Biochemist: A tryptophan on a helix marks this site on the target, a carboxypeptidase regulatory-like domain-containing protein from candidate bacterial phyla. The binder is a nanobody.

Target sequence: MTAKWARALAFCIAGLALASTATAEHEVFYRYVVLGYVKDVKGTPLRGVTVEVIREKTGFSYLAETDGEGFYVIVSRLGDESAGERLRVKAESQSTTIVARFDPQNHALERGTRLDFLGKKAVERPTWFASTLKRFLAR

Starting nanobody: QVQLVESGGGLVQPGGRLRLSCAASGFTFSLSDMQWYRQSPGTERELVAAIDPLIGMKDYGDSVKGRFTISRDNAKTTVYLEMNSLKPEDTATYYCSAQLGRTQYWGRGTQVTVSS

This is the structural model for those sequences.
């Protein structure tokens, strides 16, 4: 259910909702998606890496493993009141903190960011989130 | 010191072609998103094209899709904009931009004028 579960999530959380049609029936304002790629310093995808998103406020964590492209998708449960909440993201021996930035009054657009790990560096790419998610869902 | 130097602008007839280049230095080019923006007098600066450094995803403004192509050469730390089928509406100052995380850098721009 790795990649397909995340696809179902973006579209209605197939494992939790008896998903019907695409985005019209899912509630995006109860989640925050962190997705991206894990690669070594030479750009080689790292498969089977556990990535963890931890809500600093509660300590709850969410896990995914990277696929053959080094790609991961993590869905965390963050509602409108969580805008601006700090998330710690771990991949192997690396840890970085990001801020869950979104408009809490917008209930239509998917909320999330892209976070890439290249060697020992983590780079957040928020402007690529929507297009990266769309590419993933079209697979 | 970050530098982004655009070149390749000029005057061209409608239907013509131009290739813009942006030579970059002073930052980690291979980790940076690269973008082209444009601005006409009296308008807001608008995104023309973007390319991600990791998987080569490209994004384009609606008005230039199918006519413009962004590319990058990491070995030369250079980003390009191939502009085909140019229209008078494409007349603007074109700016190269680099983004690393939430930090964004700008070049000085190069003028493109499409006129008969």
């Amino acid at each position: 259910m790795t990649a397909k579960w995340a696809r179902a999530l973006a579209f209605c959380i197939a494992g939790l909702a008896l998903a019907s049609t695409a985005t019209a029936e899912h509630e995006v304002f109860y989640r925050y998606v962190v997705l991206g790629y894990v690669k070594d310093v030479k750009g080689t995808p790292l498969r089977g890496v556990t990535v963890e998103v931890i809500r600093e406020k509660t300590g709850f964590s969410y896990l995914a493993e990277t696929d053959g492209e080094g790609f991961y998708v993590i869905v965390s449960r963050l509602g409108d009141e969580s805008a601006g909440e700090r998330l710690r993201v771990k991949a192997e021996s690396q840890s970085t903190t990001i801020v869950a930035r979104f408009d809490p009054q917008n209930h239509a657009l998917e909320r999330g960011t892209r976070l890439d790990f290249l060697g020992k560096k983590a780079v957040e790419r928020p402007t690529w989130f929507a297009s990266t998610l769309k590419r993933f869902l079209a697979r | 010191q970050v530098q982004l130097v655009e070149s390749g602008g000029g005057l061209v007839q409608p239907g013509g072609r131009l290739r813009l280049s942006c030579a970059a230095s002073g930052f980690t080019f291979s980790l940076s998103d690269m973008q082209w923006y444009r601005q006409s007098p009296g308008t807001e600066r608008e995104l023309v094209a973007a390319i991600d450094p990791l998987i080569g995803m490209k994004d384009y403004g609606d008005s230039v899709k199918g006519r413009f192509t962004i590319s990058r050469d990491n070995a030369k730390t250079t980003v390009y904009l191939e502009m085909n089928s140019l229209k008078p509406e494409d007349t603007a100052t074109y700016y190269c931009s680099a983004q690393l995380g939430r930090t964004q850098y700008w070049g000085r721009g190069t003028q493109v004028t499409v006129s008969s």

Structural biologist: All structures and effects on binding here are computed predictions, not laboratory measurements. Numbering runs sequentially along each chain, without an antibody scheme. Each round alters the best design so far, the parent sequence.

Biochemist: What does P53L do in the binder's CDR2 loop?

Structural biologist: Pro53 rests against target Arg125, and the replacement is predicted to be neutral, so the parent sequence stays. Leucine finds no stable partner, but CDR1 gains backbone hydrogen bonds to Arg125 and contact with target Val123, which may compensate.

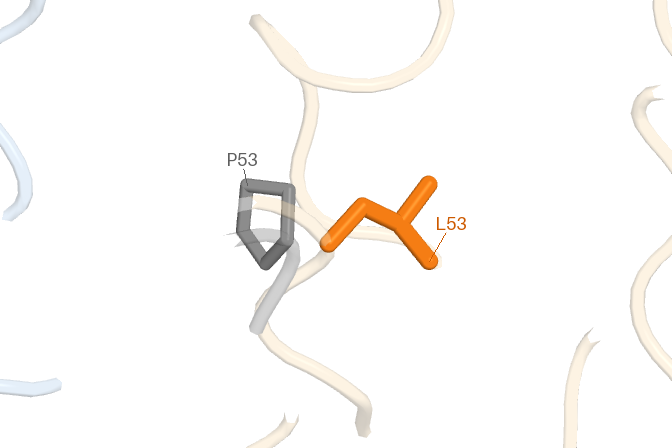
P53L, with the old binder laid onto the new pose, shows the old side chain gray and the new orange, while target residues, otherwise blue, are too distant to draw. In every panel, a dashed line is a polar contact in that particular model; the description keeps to bonds found in a majority of the models.

Biochemist: And P53V with I55L?

Structural biologist: Besides the proline, this removes Ile55, which touches target Tyr37. The pair is predicted to be severely damaging, leaving no reliable binding arrangement. Altered branching may fit the loop poorly, though either replacement could be responsible.

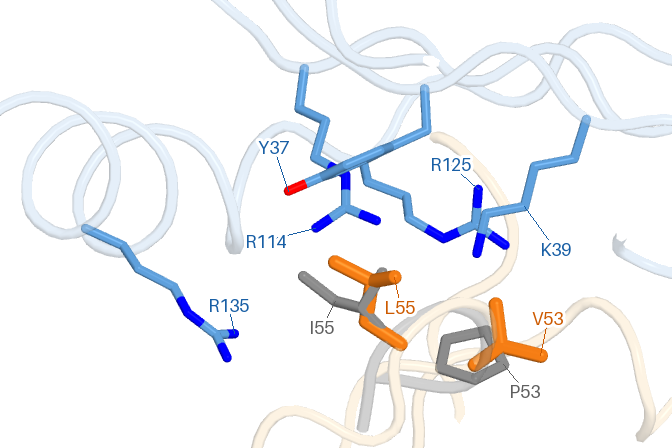
P53V and I55L appear with target Tyr37, Arg125 and Arg135.

Biochemist: What about A50Y?

Structural biologist: Ala50 lies against that target tryptophan, Trp128. Tyrosine comes out far behind in the prediction, with no dependable placement. A space that suits a methyl group probably cannot take an aromatic ring.

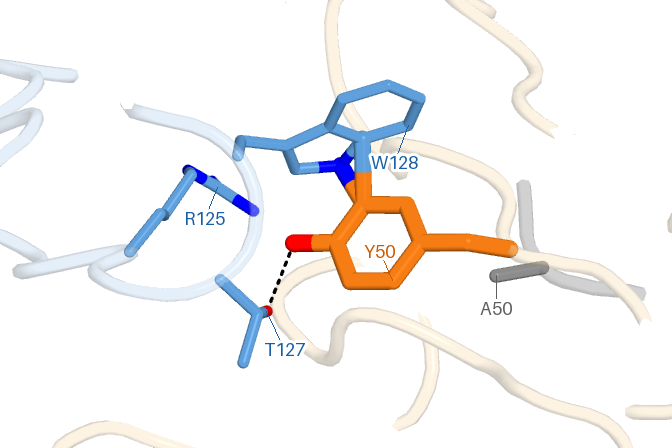
A50Y is shown with target Arg125, Thr127 and Trp128.

Biochemist: How do D52M and I55V fare?

Structural biologist: Asp52 forms a salt bridge with target Arg114 and touches Trp128, while Ile55 meets Tyr37. This variant is much less likely to bind, by the model, and its position is uncertain. Methionine cannot pair with a charge and valine has less reach, so both are plausible causes.

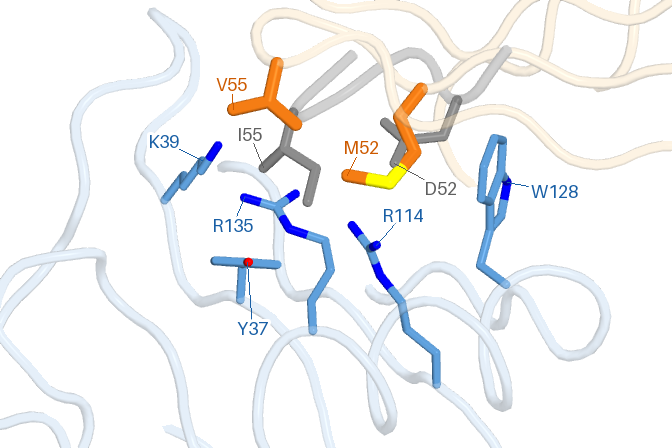
D52M and I55V appear with target Tyr37, Arg114 and Trp128.

Biochemist: What happens with L54Y?

Structural biologist: Leu54 sits against Lys39, Asp116 and Leu118 on the target's strands. Tyrosine is predicted to be strongly deleterious. No convincing complex emerges, perhaps because the ring is too large for that spot.

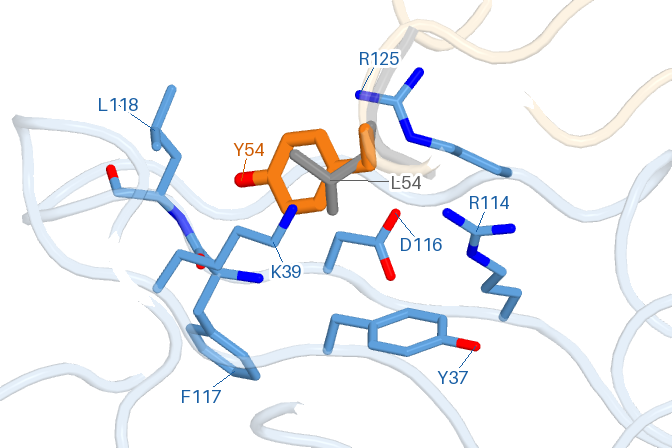
L54Y is shown with target Lys39, Asp116 and Leu118.

Biochemist: And L54I?

Structural biologist: Replacing the same leucine with its isomer is predicted to be advantageous, and this becomes the parent sequence. Ile54 keeps target Lys39 and Asp116, trades Leu118 for Tyr37, and adds a backbone hydrogen bond to Lys39. Binder Ile55 also reaches target Arg135, while binder Arg102 stops resting on target Arg101. Branching nearer the backbone seems to seat CDR2 better on the strands.

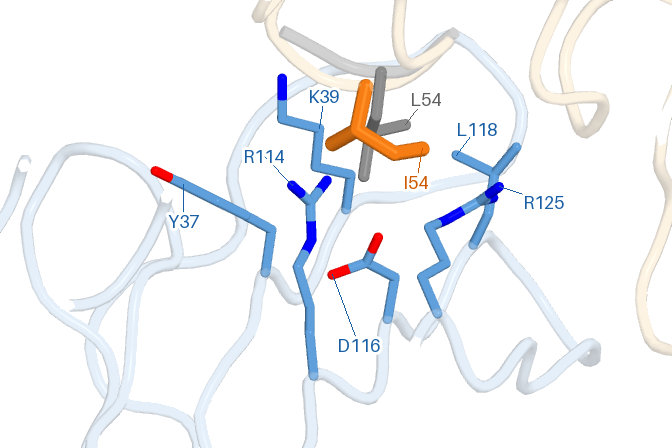
L54I appears with target Tyr37, Lys39 and Asp116.

Biochemist: What comes of A50L with D52R?

Structural biologist: Both old residues touch target Trp128, and Asp52 pairs with Arg114. The prediction puts this variant far behind, without a trustworthy fit. Leucine may crowd the tryptophan, and the new arginine may repel Arg114.

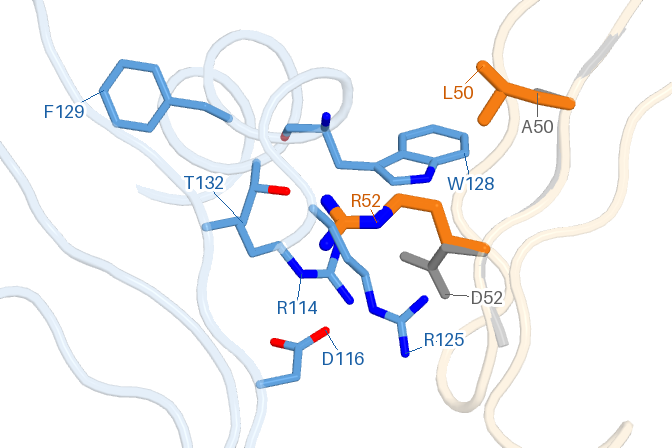
A50L and D52R are laid onto the earlier pose, with target Arg114 and Trp128.

Biochemist: The next round combines P53A and R102Y. What changes?

Structural biologist: Pro53 contacts target Arg125, while Arg102 in CDR3 now lacks a consistent partner. The pair is predicted to be beneficial, and both carry forward. Tyr102 lies against target Arg101, Glu124 and Pro126, hydrogen bonding to Glu124. Ala53 only grazes Arg125, but binder Asp33 and Ile54 close in on it, and Asp33 also settles against Trp128. A neutral ring plausibly suits Arg101 better than another positive charge, though neither replacement is isolated.

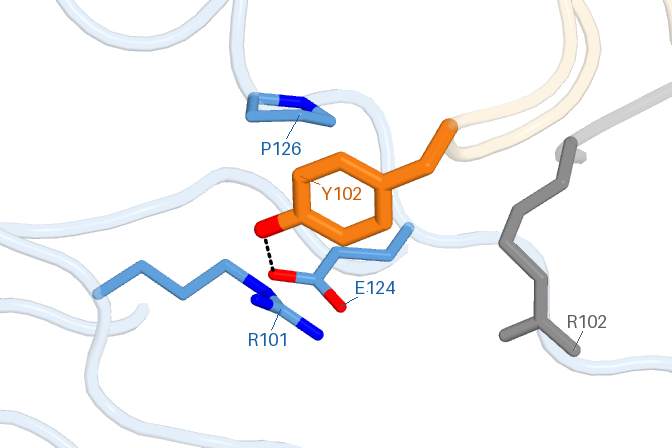
R102Y is shown with target Arg101, Glu124 and Pro126.

Biochemist: What about L31R and S32R in CDR1?

Structural biologist: Leu31 touches target Leu118 and Lys121 and makes a backbone hydrogen bond to Arg125, which binder Ser32 just brushes. The arginines are predicted to be highly damaging, and the complex is unresolved. Added positive charge near Lys121 and Arg125 is a likely cause.

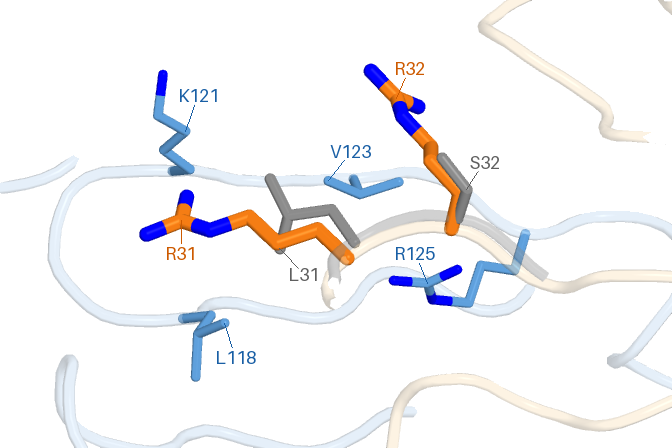
L31R and S32R are laid onto the earlier pose, with target Leu118, Lys121 and Arg125.

Biochemist: And D33Y with L100M?

Structural biologist: Asp33 in CDR1 forms a salt bridge with target Arg125 and a hydrogen bond with Trp128. Leu100 in CDR3 touches target Val123. By the model, the variant is far less likely to bind, and it has no settled orientation. Losing the aspartate's polar interactions could explain that, but methionine may contribute.

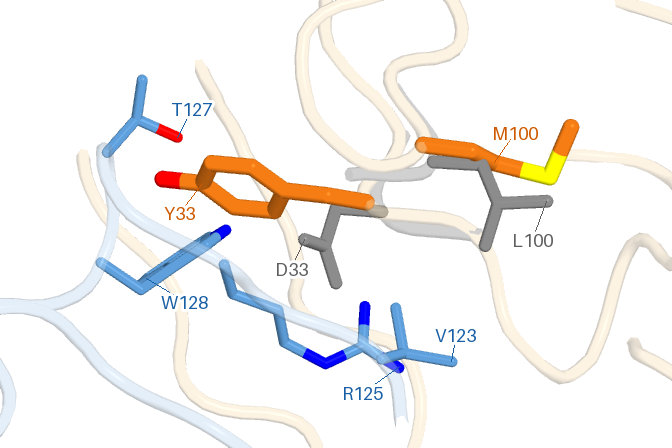
D33Y and L100M are laid onto the earlier pose, with target Val123, Arg125 and Trp128.

Biochemist: How does L100F with Y102R compare?

Structural biologist: Leu100 meets target Val123, and Tyr102 covers target Arg101, Glu124 and Pro126. This pair comes out behind in the prediction. Phe100 holds no lasting contact, and Arg102 brings a like charge close to Arg101. Lost packing and repulsion may both count.

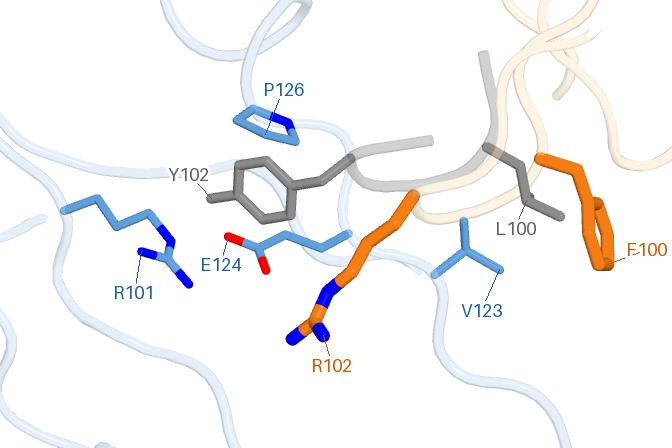
L100F and Y102R appear with target Arg101, Val123, Glu124 and Pro126.

Biochemist: What do D52E and I54A do?

Structural biologist: Asp52 pairs with target Arg114, while Ile54 contacts target Tyr37, Lys39, Asp116 and Arg125. The combination is predicted to be tolerated, leaving the parent sequence unchanged. Glu52 preserves the salt bridge and the Trp128 contact. Ala54 keeps the backbone bond to Lys39 but packs only against Leu118, and binder Asp33 and Leu100 lose some packing. Position 54 apparently accepts shrinking more readily than enlargement, at least alongside glutamate.

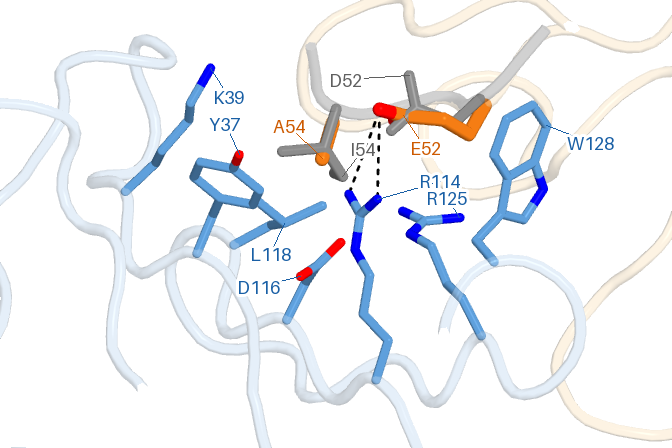
D52E and I54A appear with target Lys39, Arg114, Leu118 and Trp128.

Biochemist: And L31W with D52Y?

Structural biologist: Leu31 lies against target Leu118 and Lys121, and Asp52 against target Arg114 and Trp128. These replacements are predicted to be very deleterious, with no credible docking. Bulky rings, the missing negative charge, or both could be the reason.

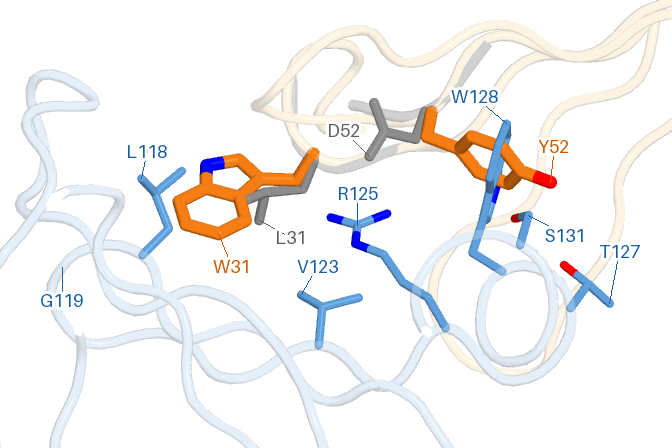
L31W and D52Y are laid onto the earlier pose, with target Leu118, Arg125 and Trp128.

Biochemist: What about T28D with D52E?

Structural biologist: Thr28 in CDR1 has no regular target contact, and Asp52 still engages Arg114 and Trp128. This variant comes out ahead in the prediction and becomes the parent sequence. Asp28 forms a salt bridge with target Lys121, and Glu52 retains the aspartate's partners, although binder Asp33 loses its packing against Trp128. The added charge pair is an appealing explanation, but neither replacement appears alone.

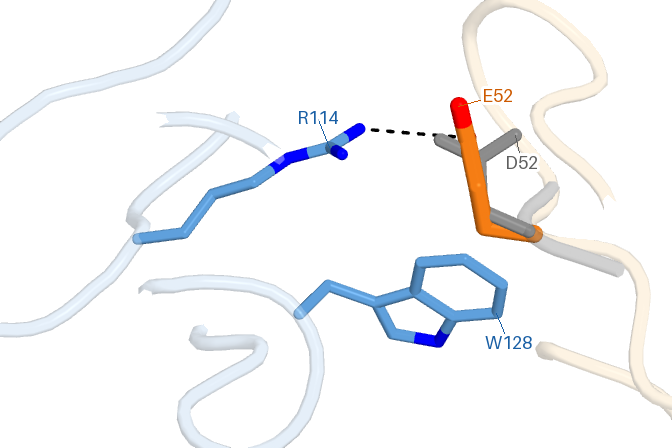
D52E is shown with target Arg114 and Trp128.

Biochemist: What does G101P do in CDR3?

Structural biologist: Gly101 only skims target Val123 and Glu124. With proline, the nanobody is less likely to bind, by the model. Pro101 contacts Val123, but binder Leu31 loses that contact, Asp28 its salt bridge and Asp33 its hydrogen bond to Trp128. A stiffer CDR3 may shift how CDR1 meets the target.

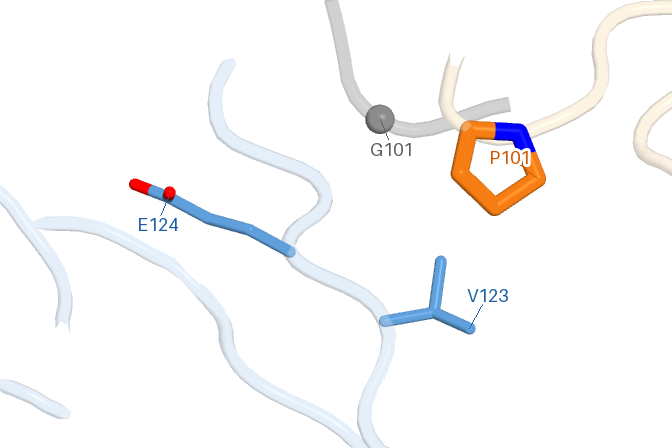
G101P appears with target Val123 and Glu124.

Biochemist: And I51F with K58F in CDR2?

Structural biologist: Both old residues hardly reach target Trp128. The pair is predicted to be seriously damaging. The phenylalanines remain just as peripheral. Binder Gln99 gains contact with target Thr127, while Leu100 loses Val123 and Tyr102 loses a hydrogen bond to Arg101. These contacts do not explain so large a drop.

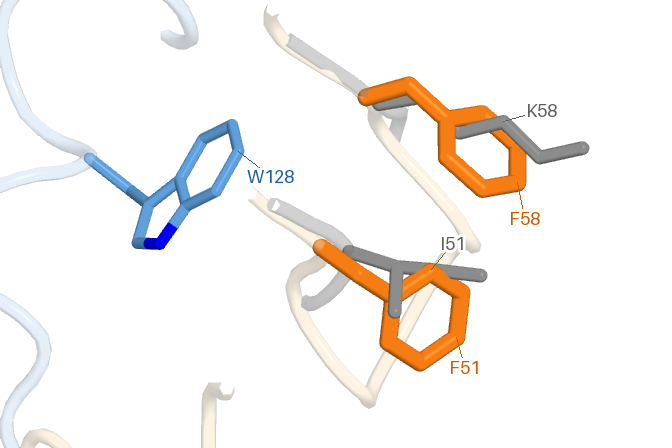
I51F and K58F are shown with target Trp128.

Biochemist: How about S30W with L31H?

Structural biologist: Ser30 has no persistent partner, while Leu31 touches target Leu118, Lys121 and Val123. This round is predicted to be neutral, so neither replacement is kept. His31 preserves leucine's contacts and adds a hydrogen bond to the Leu118 backbone. Trp30 reaches target Val41 and Leu118, and binder Ile54 also meets Leu118. Why the extra contacts bring no gain is unclear.

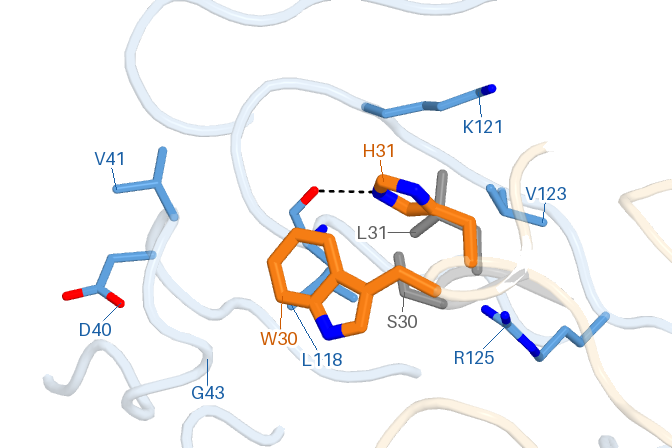
S30W and L31H appear with target Val41, Leu118, Lys121 and Val123.

Biochemist: Which design is best overall?

Structural biologist: The one carrying T28D, D52E, P53A, L54I and R102Y. It comes out far ahead of the start in the prediction, with a confidently modelled interface.

Final nanobody: QVQLVESGGGLVQPGGRLRLSCAASGFDFSLSDMQWYRQSPGTERELVAAIEAIIGMKDYGDSVKGRFTISRDNAKTTVYLEMNSLKPEDTATYYCSAQLGYTQYWGRGTQVTVSS

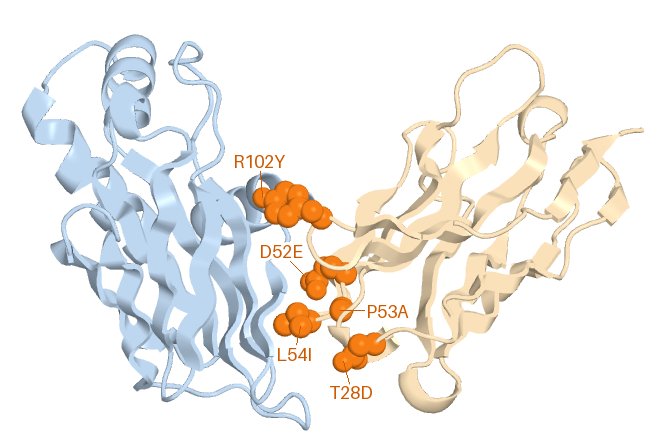
The whole final complex shows the target pale blue and the binder pale orange, with side chains that differ from the start as orange spheres.

Biochemist: So what does this target want from a binder?

Structural biologist: The predictions favor acidic side chains facing its positive charges: binder Asp28 at target Lys121, Asp33 at Arg125, and Glu52 or Asp52 at Arg114. Target Trp128 is surrounded by a small Ala50 together with binder Glu52, Met57 and Asp59. On the target's strands, the favored binder packing comes from Ile54, Ile55, Leu31 and Leu100, while a neutral tyrosine at binder position 102 suits target Arg101, Glu124 and Pro126.

The clearest things to avoid are tyrosine at binder positions 50 or 54 and proline at 101. On evidence from paired replacements only, the predictions also disfavor losing the acids at 33 and 52, placing arginine at 31, 32 or 102, and putting phenylalanines at 51 and 58.